Target, a DUF3253 domain-containing protein from unclassified Salinisphaera (possibly a single domain of it): MSRLEDADPIIAAIRRLTGSRGPDRTCCPSEVARRVAADDWRSAMSAVRAAAVTLACRGEIDICRGGLTLDPEAPLRGPIRLRRRGC

Starting nanobody, numbered sequentially along the chain: QVQLVESGGGLVQAGGSLRLSCAASGITSSIKTMGWYRQAPGKERELVAGIYVSFGLTYYADSVKGRFTISRDNAKNTVYLQMNSLKPEDTAVYYCAAGSPDIPSYDYWGQGTQVTVSS

Predicted complex (target, then binder):
């Protein structure tokens, strides 16, 4: 079960980065993109944002801007940050 | 309307090879990945292989690494799964899927093609 989800490199990278940062720190989507696509990271950005929305809708992470948690179902414009959901 | 049509399934002896094809139509820019899943009787559907359409990153379930290869043609309408060194454990219905990089919530699925590997 978890092995199949871990096989998706973007989902796995989001989980690792947000997990390592904990609920008090964020990471940006470009950090995820660079881990999975290296020099081609800009091409990965839309897929990273889509995966982040999916995980946020599932309640696994928060999508944030300026300390505020954003609604993952609303249009996400401008810079965002990703964070492990704090309990 | 996105439609996915699989072909290439069949009966093959262990150690043999098959190549599956997934012809896609109606693809939109919201589609981020395409891939192959399989479901054996009584088991949950599982990822086999995937490819990100915009930057070509491929990924595989551990059980098929080194034996299966996912690829995509230059027209980007067809995805292939080359399956080598087949084992009876690979017997399943194989589904093409397309959508977001989210398992198992891919938006679009084919009807499946049966692969049967006999010993």
């Amino acid at each position: 079960m978890s092995r199949l989800e871990d096989a998706d490199p973007i989902i796995a990278a989001i989980r690792r980065l947000t997990g390592s940062r904990g609920p008090d720190r964020t990471c940006c989507p470009s950090e995820v993109a660079r881990r999975v696509a290296a020099d081609d990271w800009r091409s990965a950005m839309s897929a990273v944002r889509a995966a982040a929305v999916t995980l946020a809708c599932r309640g696994e992470i928060d999508i944030c801007r300026g300390g505020l948690t954003l609604d993952p179902e609303a249009p996400l414009r401008g810079p965002i940050r990703l964070r492990r959901r704090g309990c | 309307q996105v439609q996915l049509v699989e072909s290439g399934g069949g009966l093959v002896q262990a150690g043999g090879s098959l190549r599956l094809s997934c012809a896609a139509s109606g693809i939109t820019s919201s589609i981020k990945t395409m891939g192959w899943y399989r479901q054996a009787p009584g088991k949950e559907r599982e990822l086999v292989a995937g490819i990100y359409v915009s930057f070509g990153l491929t990924y595989y379930a551990d059980s098929v690494k080194g034996r299966f290869t996912i690829s995509r043609d230059n027209a980007k309408n067809t995805v292939y799964l080359q399956m080598n060194s087949l084992k009876p454990e690979d017997t399943a219905v194989y589904y093409c899927a397309a959508g977001s990089p989210d398992i198992p919530s891919y938006d679009y699925w084919g009807q499946g093609t049966q692969v049967t590997v006999s010993s």

Nothing here was measured: the structures and all effects on binding are a model's predictions.

## Trial 1: P101K + D102E

This pair of CDR3 swaps was far superior to the starting design by the score and became the parent sequence. P101 had grazed target D8 and I11, whereas K101 kept no steady contact. D102 had rested on target T54, and the longer E102 lay against S46 instead.

The whole pose shifted. In CDR2, binder F55 gained target I10 and A47, and L57 also reached I10. Binder K32 and S54 lost their hydrogen bonds to target S46 and the S43 backbone, and Y52 left P9. Better burial of nonpolar surface may have outweighed those losses, though neither swap can be credited alone.

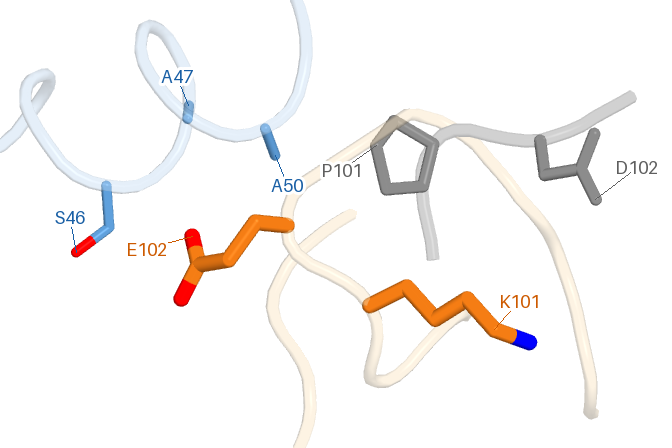
P101K + D102E near target S46, A47 and A50, with the old binder laid onto the new pose, old side chains gray, new ones orange and target residues blue. Throughout, dashed lines are the polar contacts of just the one model drawn; the text goes by what most predictions agree on, which may be fewer bonds.

## Trial 2: F55Y + L57I

By the score, F55Y + L57I was far inferior to the parent sequence and was dropped. The model could no longer place the binder with confidence. F55 had lain against target I10, A37, S43, A44 and A47, and L57 against P9, I10 and V36. This largely nonpolar patch may have had little room for an added hydroxyl or for a side chain branching closer to the backbone.

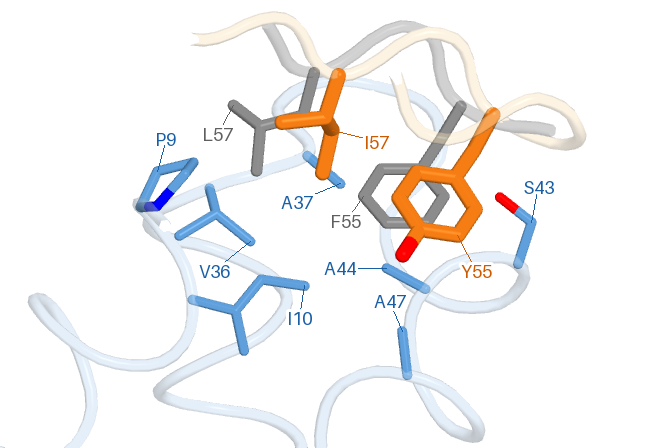
F55Y + L57I with target P9, I10, V36, A37, S43, A44 and A47.

## Trial 3: F55T + Y59P

The variant carrying F55T + Y59P scored as far inferior and was discarded. It had no reliable binding pose. Two CDR2 rings went at once: F55 from the patch around target I10, and Y59 from target A7 and P9. Threonine offers much less nonpolar surface, and proline restricts the backbone, so either could have been responsible.

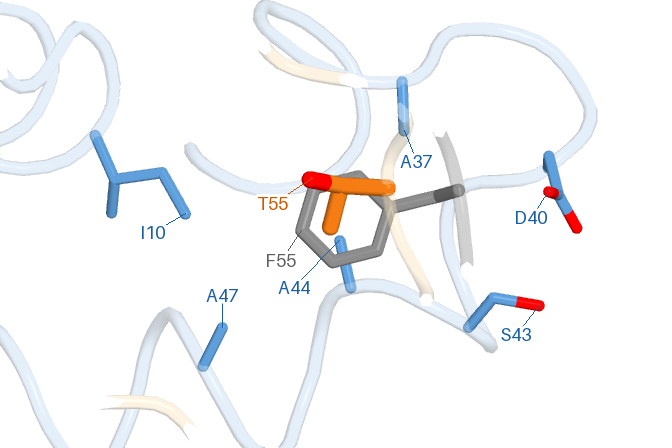
F55T laid onto the earlier pose, beside target I10, A37, D40, S43, A44 and A47.

## Trial 4: T58D

T58D was inferior by the score, so the parent sequence stood. Both threonine and aspartate only brushed target P9, and binder E102 even gained a contact with target A47. The contacts did not explain the decline. One possibility is that a negative charge was unwelcome near the target's acidic N-terminal stretch.

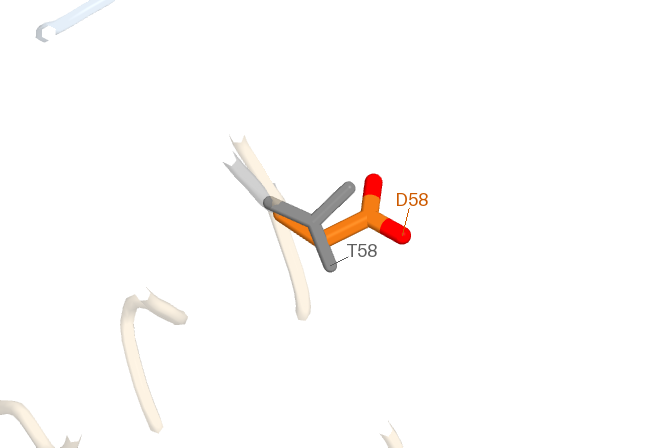
T58D, with no target residue close enough to be drawn.

## Trial 5: S54Y + L57F

Together, S54Y + L57F gave a far inferior score and were not kept. No dependable pose emerged. Binder S54 had only skimmed target D40 and S43, while L57 had fitted against P9, I10 and V36. Phenylalanine preserved the nonpolar character at 57, so its bulk or flat shape may have been the trouble, although the large ring at 54 could also have interfered.

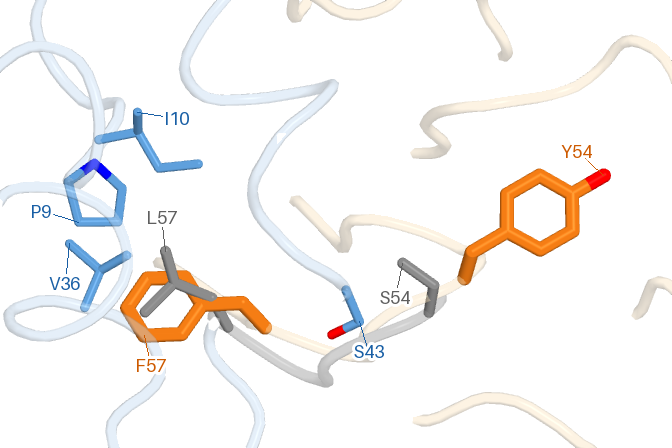
S54Y + L57F with target P9, I10, V36 and S43.

## Trial 6: F55L + Y59F

The score rated F55L + Y59F inferior, and the parent sequence was retained. Binder L55 held on to target S43 and A44 but lacked the ring's contacts with I10, A37 and A47. Its neighbor L57 also lost target V36. F59 kept the tyrosine's contacts with target A7 and P9 and added L4 and D8. The thinner packing around 55 seemed the likelier cause, but the pair did not separate the two effects.

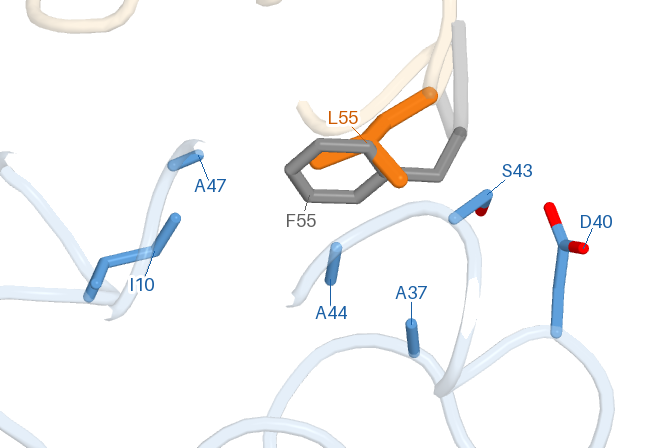
F55L with target I10, A37, D40, S43, A44 and A47.

## Trial 7: Y52N + Y59I

Y52N + Y59I proved far inferior by the score and was set aside. The binder's position became uncertain. Y52 had done two jobs, hydrogen bonding to target D8 and packing against D8, I10 and A47. Asparagine can also form hydrogen bonds, but is probably too short to do both. Isoleucine simultaneously removed the flat ring over target A7 and P9, so the blame could not be divided.

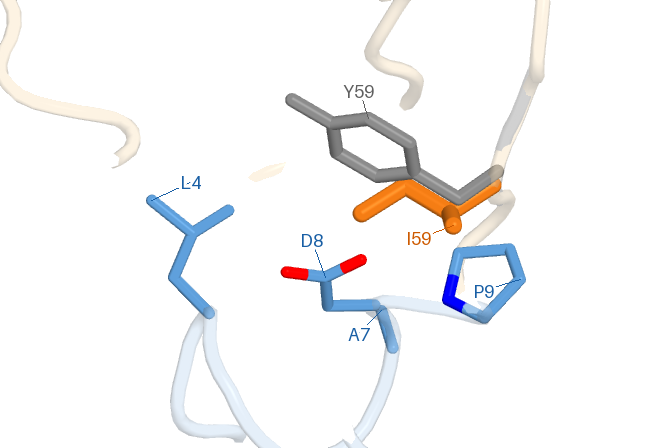
Y59I laid onto the earlier pose, beside target L4, A7, D8 and P9.

## Trial 8: S54K

With S54K the score was essentially unchanged, and the swap was not adopted. Serine had made glancing contact with target D40 and S43. Lysine packed against S43 but showed no salt bridge to D40. Position 54 appeared to sit at the rim, where a flexible, charged side chain could be accommodated without adding much.

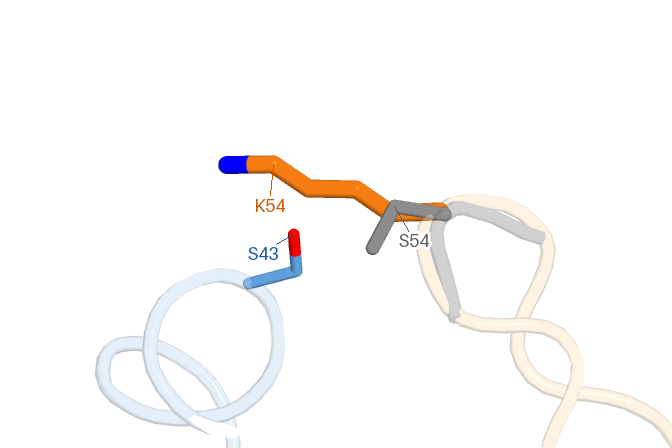
S54K beside target S43.

## Trial 9: L57F + Y106I

A far inferior score followed L57F + Y106I, leaving the parent sequence in place. The model found no convincing pose. The swaps affected separate areas: L57 had covered target P9, I10 and V36, and Y106 in CDR3 had leaned on target L4. This repeated the result with F57 in trial 5, which suggested a poor fit for the ring, though a second swap accompanied it both times.

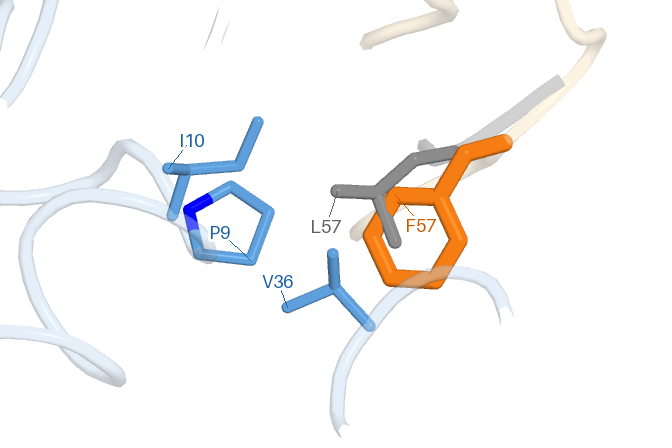
L57F with target P9, I10 and V36.

## Trial 10: L57R + E102K

Against the parent sequence, L57R + E102K was far inferior by the score and was rejected. R57 still touched target P9 and formed a hydrogen bond to the V36 backbone, but gave up leucine's packing on I10 and V36. K102 lay against target S46 as glutamate had. Elsewhere, binder F55 lost target A47, while Y52 gained P9 and I103 gained A51.

The new hydrogen bond may have been poor compensation for putting a charge on a nonpolar patch. The charge reversal at 102 could also have contributed.

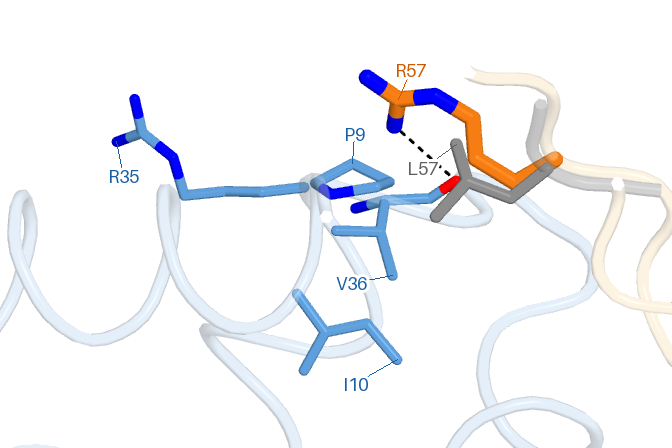
L57R with target P9, I10, R35 and V36.

## Trial 11: L57S

On its own, L57S was far inferior by the score, and leucine stayed. The small, polar serine left the binder without a trustworthy pose. With no second swap involved, this showed how much the prediction depended on L57, most likely because it covered the hydrophobic surface of target P9, I10 and V36.

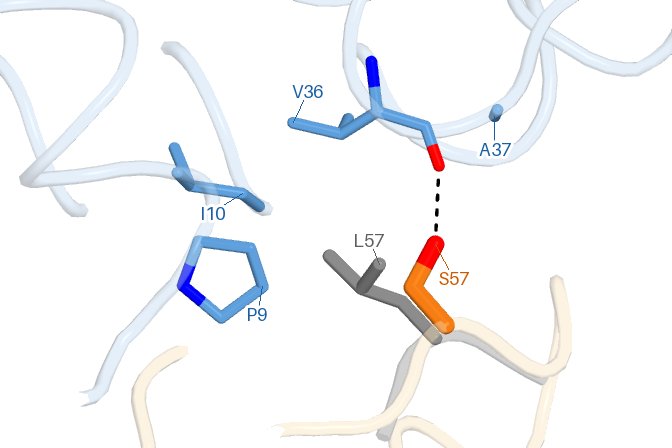
L57S with target P9, I10, V36 and A37.

## Trial 12: Y106R

Y106R was superior by the score and was carried into the parent sequence. Arginine packed against target L4 as tyrosine had. In addition, binder framework residue Y37 reached L4, and I103 in CDR3 met target A51. Arginine's long carbon chain can lie against a leucine while its charge stays exposed. That charge may also have suited the target's nearby E5, D6 and D8, although no salt bridge was seen.

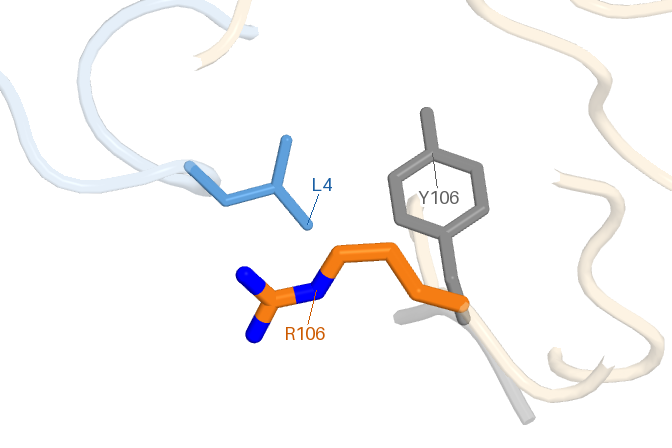
Y106R beside target L4.

## Trial 13: F55H + P104D

The score for F55H + P104D was far inferior, and neither swap went forward. The complex could not be modelled with confidence. Histidine put a smaller, more polar ring where F55 had covered target I10 and its neighboring alanines. Binder P104 had packed against target L4 and D8, so aspartate there would remove a rigid nonpolar ring and bring like charges together. Either change was a plausible cause.

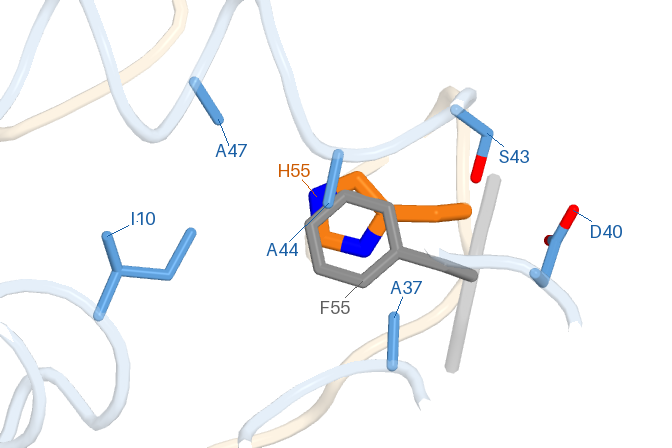
F55H with target I10, A37, D40, S43, A44 and A47.

## Trial 14: F55L

Tested alone, F55L came out inferior by the score and was not retained. As in trial 6, leucine kept target S43 and A44 but lost I10, A37 and A47, and binder L57 slipped off V36. Binder Y37 and R106 also lost target L4, while Y59 gained L4 and I103 gained T54. Being hydrophobic was apparently not enough at 55: the breadth of the phenyl ring seemed necessary to span the patch.

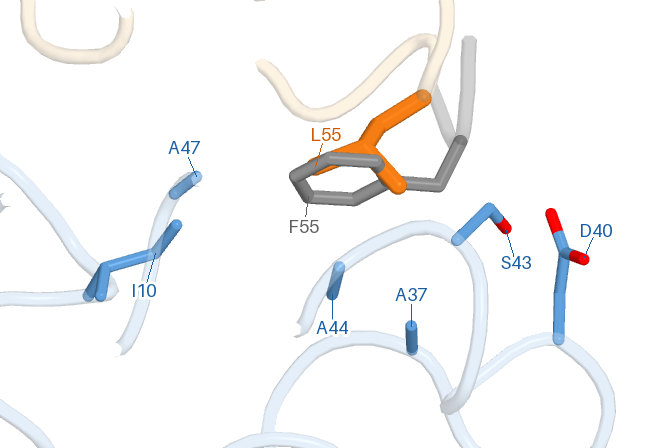
F55L on the updated parent sequence, with target I10, A37, D40, S43, A44 and A47.

## Trial 15: T58V

T58V left the score about level, so the parent sequence kept its threonine. Valine, which has nearly the same shape, made the same faint contact with target P9. The hydroxyl therefore seemed dispensable, and the decline with aspartate in trial 4 more likely reflected its charge or lack of beta branching.

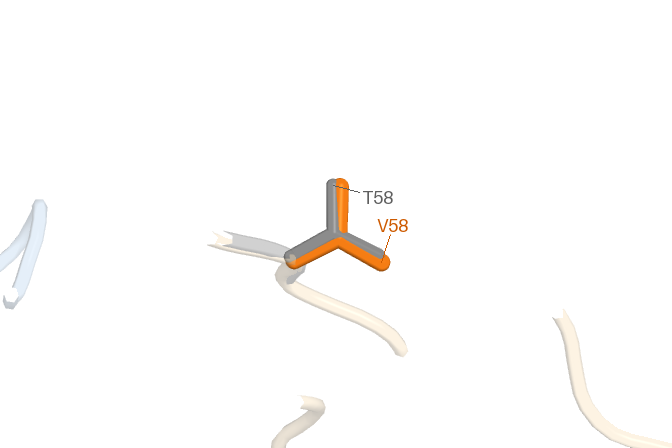
T58V, with no target residue near enough to be shown.

## Trial 16: S54K + S100R

The combination S54K + S100R was superior by the score and became the parent sequence. K54 again turned a passing contact with target D40 and S43 into packing on S43. At binder position 100, neither serine nor arginine touched the target steadily.

S54K alone had made no difference on an earlier parent sequence, which hinted at a role for R100 or for the pairing, but S100R was never tried alone. The contacts did not account for the gain. An effect on CDR3 shape or longer-range charge attraction remained a guess.

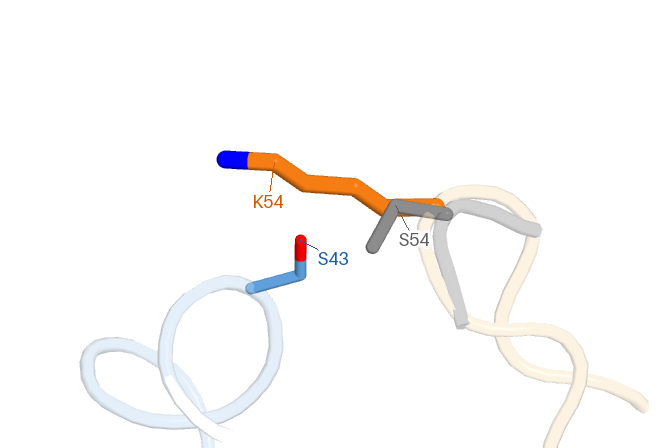
S54K beside target S43.

## Trial 17: L57Q + R106F

Judged by the score, L57Q + R106F was far inferior and was abandoned. No pose was predicted with confidence. Glutamine brought a polar amide to the place where leucine had met target P9, I10 and V36, and phenylalanine replaced the arginine beside target L4. The result fitted the earlier sensitivity of position 57, though losing R106 may have added to it.

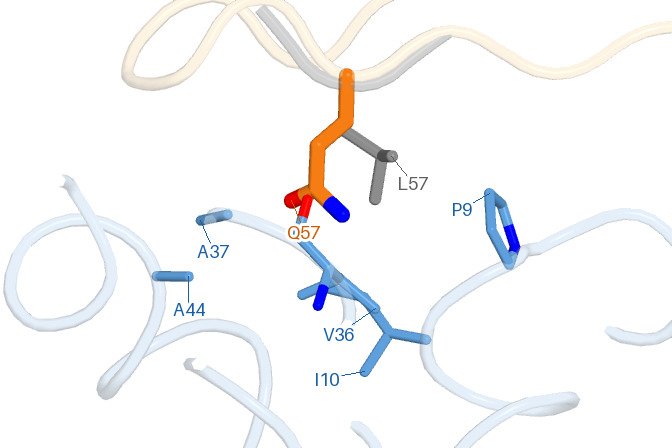
L57Q laid onto the earlier pose, beside target P9, I10, V36, A37 and A44.

## Trial 18: Y59G

Y59G earned a far inferior score, and the tyrosine was kept. Its ring had packed on target A7 and P9, which glycine scarcely reached, and binder P104 lost target L4 as well. Aromatic rings stack well on proline, so losing that surface probably mattered. Glycine may also have loosened the binder's backbone.

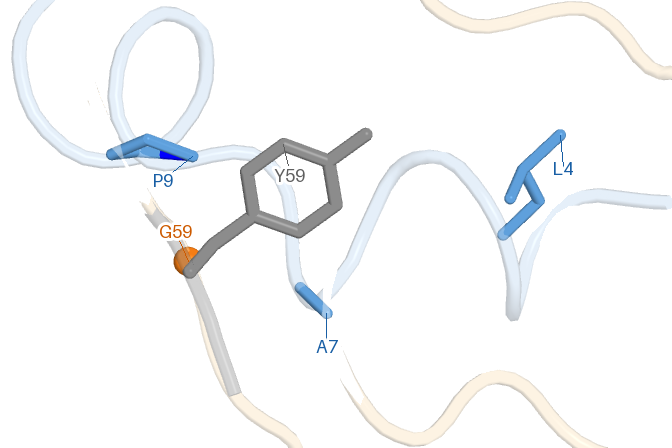
Y59G with target L4, A7 and P9.

## Trial 19: Y59K

Y59K was far inferior to the parent sequence by the score and was not taken up. The model could not settle on a pose. Although the target has acidic residues nearby, a flexible positive side chain did not substitute for the ring on A7 and P9. Flat packing surface appeared to matter more here than charge, consistent with F59 having kept those contacts in trial 6.

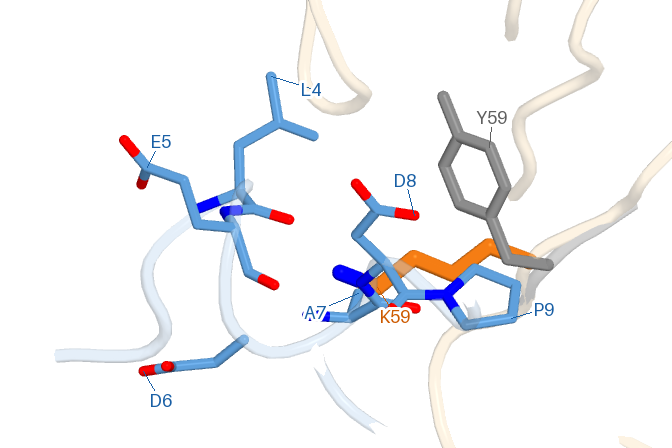
Y59K laid onto the earlier pose, beside target L4, E5, D6, A7, D8 and P9.

## Final design

The best design came from trial 16 and carried S54K + S100R + P101K + D102E + Y106R. It was far superior to the start by the score, and its interface was predicted with confidence.

Final sequence: QVQLVESGGGLVQAGGSLRLSCAASGITSSIKTMGWYRQAPGKERELVAGIYVKFGLTYYADSVKGRFTISRDNAKNTVYLQMNSLKPEDTAVYYCAAGRKEIPSRDYWGQGTQVTVSS

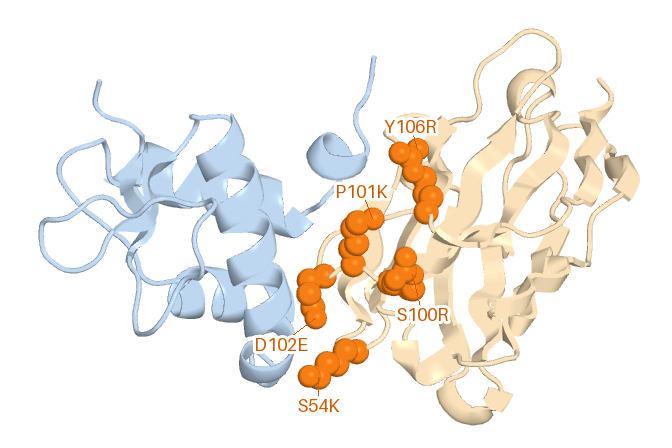
The whole final complex, with the target pale blue, the binder pale orange and the side chains that differ from the start as orange spheres.

## What this target wants from a binder

The predictions favored a closely fitted, mostly nonpolar CDR2 face. That meant phenylalanine at 55 across target I10, A37, S43, A44 and A47, leucine at 57 on P9, I10 and V36, and an aromatic ring, here tyrosine, at 59 on A7 and P9. Single swaps supported all three positions. Binder Y52 added packing and a hydrogen bond to target D8, though it was never changed alone.

Around this core, binder E102 and I103 lay along the target helix bearing S46, A50 and A51. Binder P104 and R106, with framework Y37 and L47, gathered around target L4, where arginine at 106 was favored over tyrosine. Positive side chains were accepted at the peripheral binder positions 54, 100 and 101, without clear individual credit, and 58 tolerated threonine or valine.

The predictions argued against shrinking F55, making L57 polar, removing the ring at 59 or placing aspartate at 58. Even nonpolar replacements for L57 fared badly, although only in pairs. The gains in predicted binding came from CDR3 and the rim, with Y52, F55, L57 and Y59 left intact.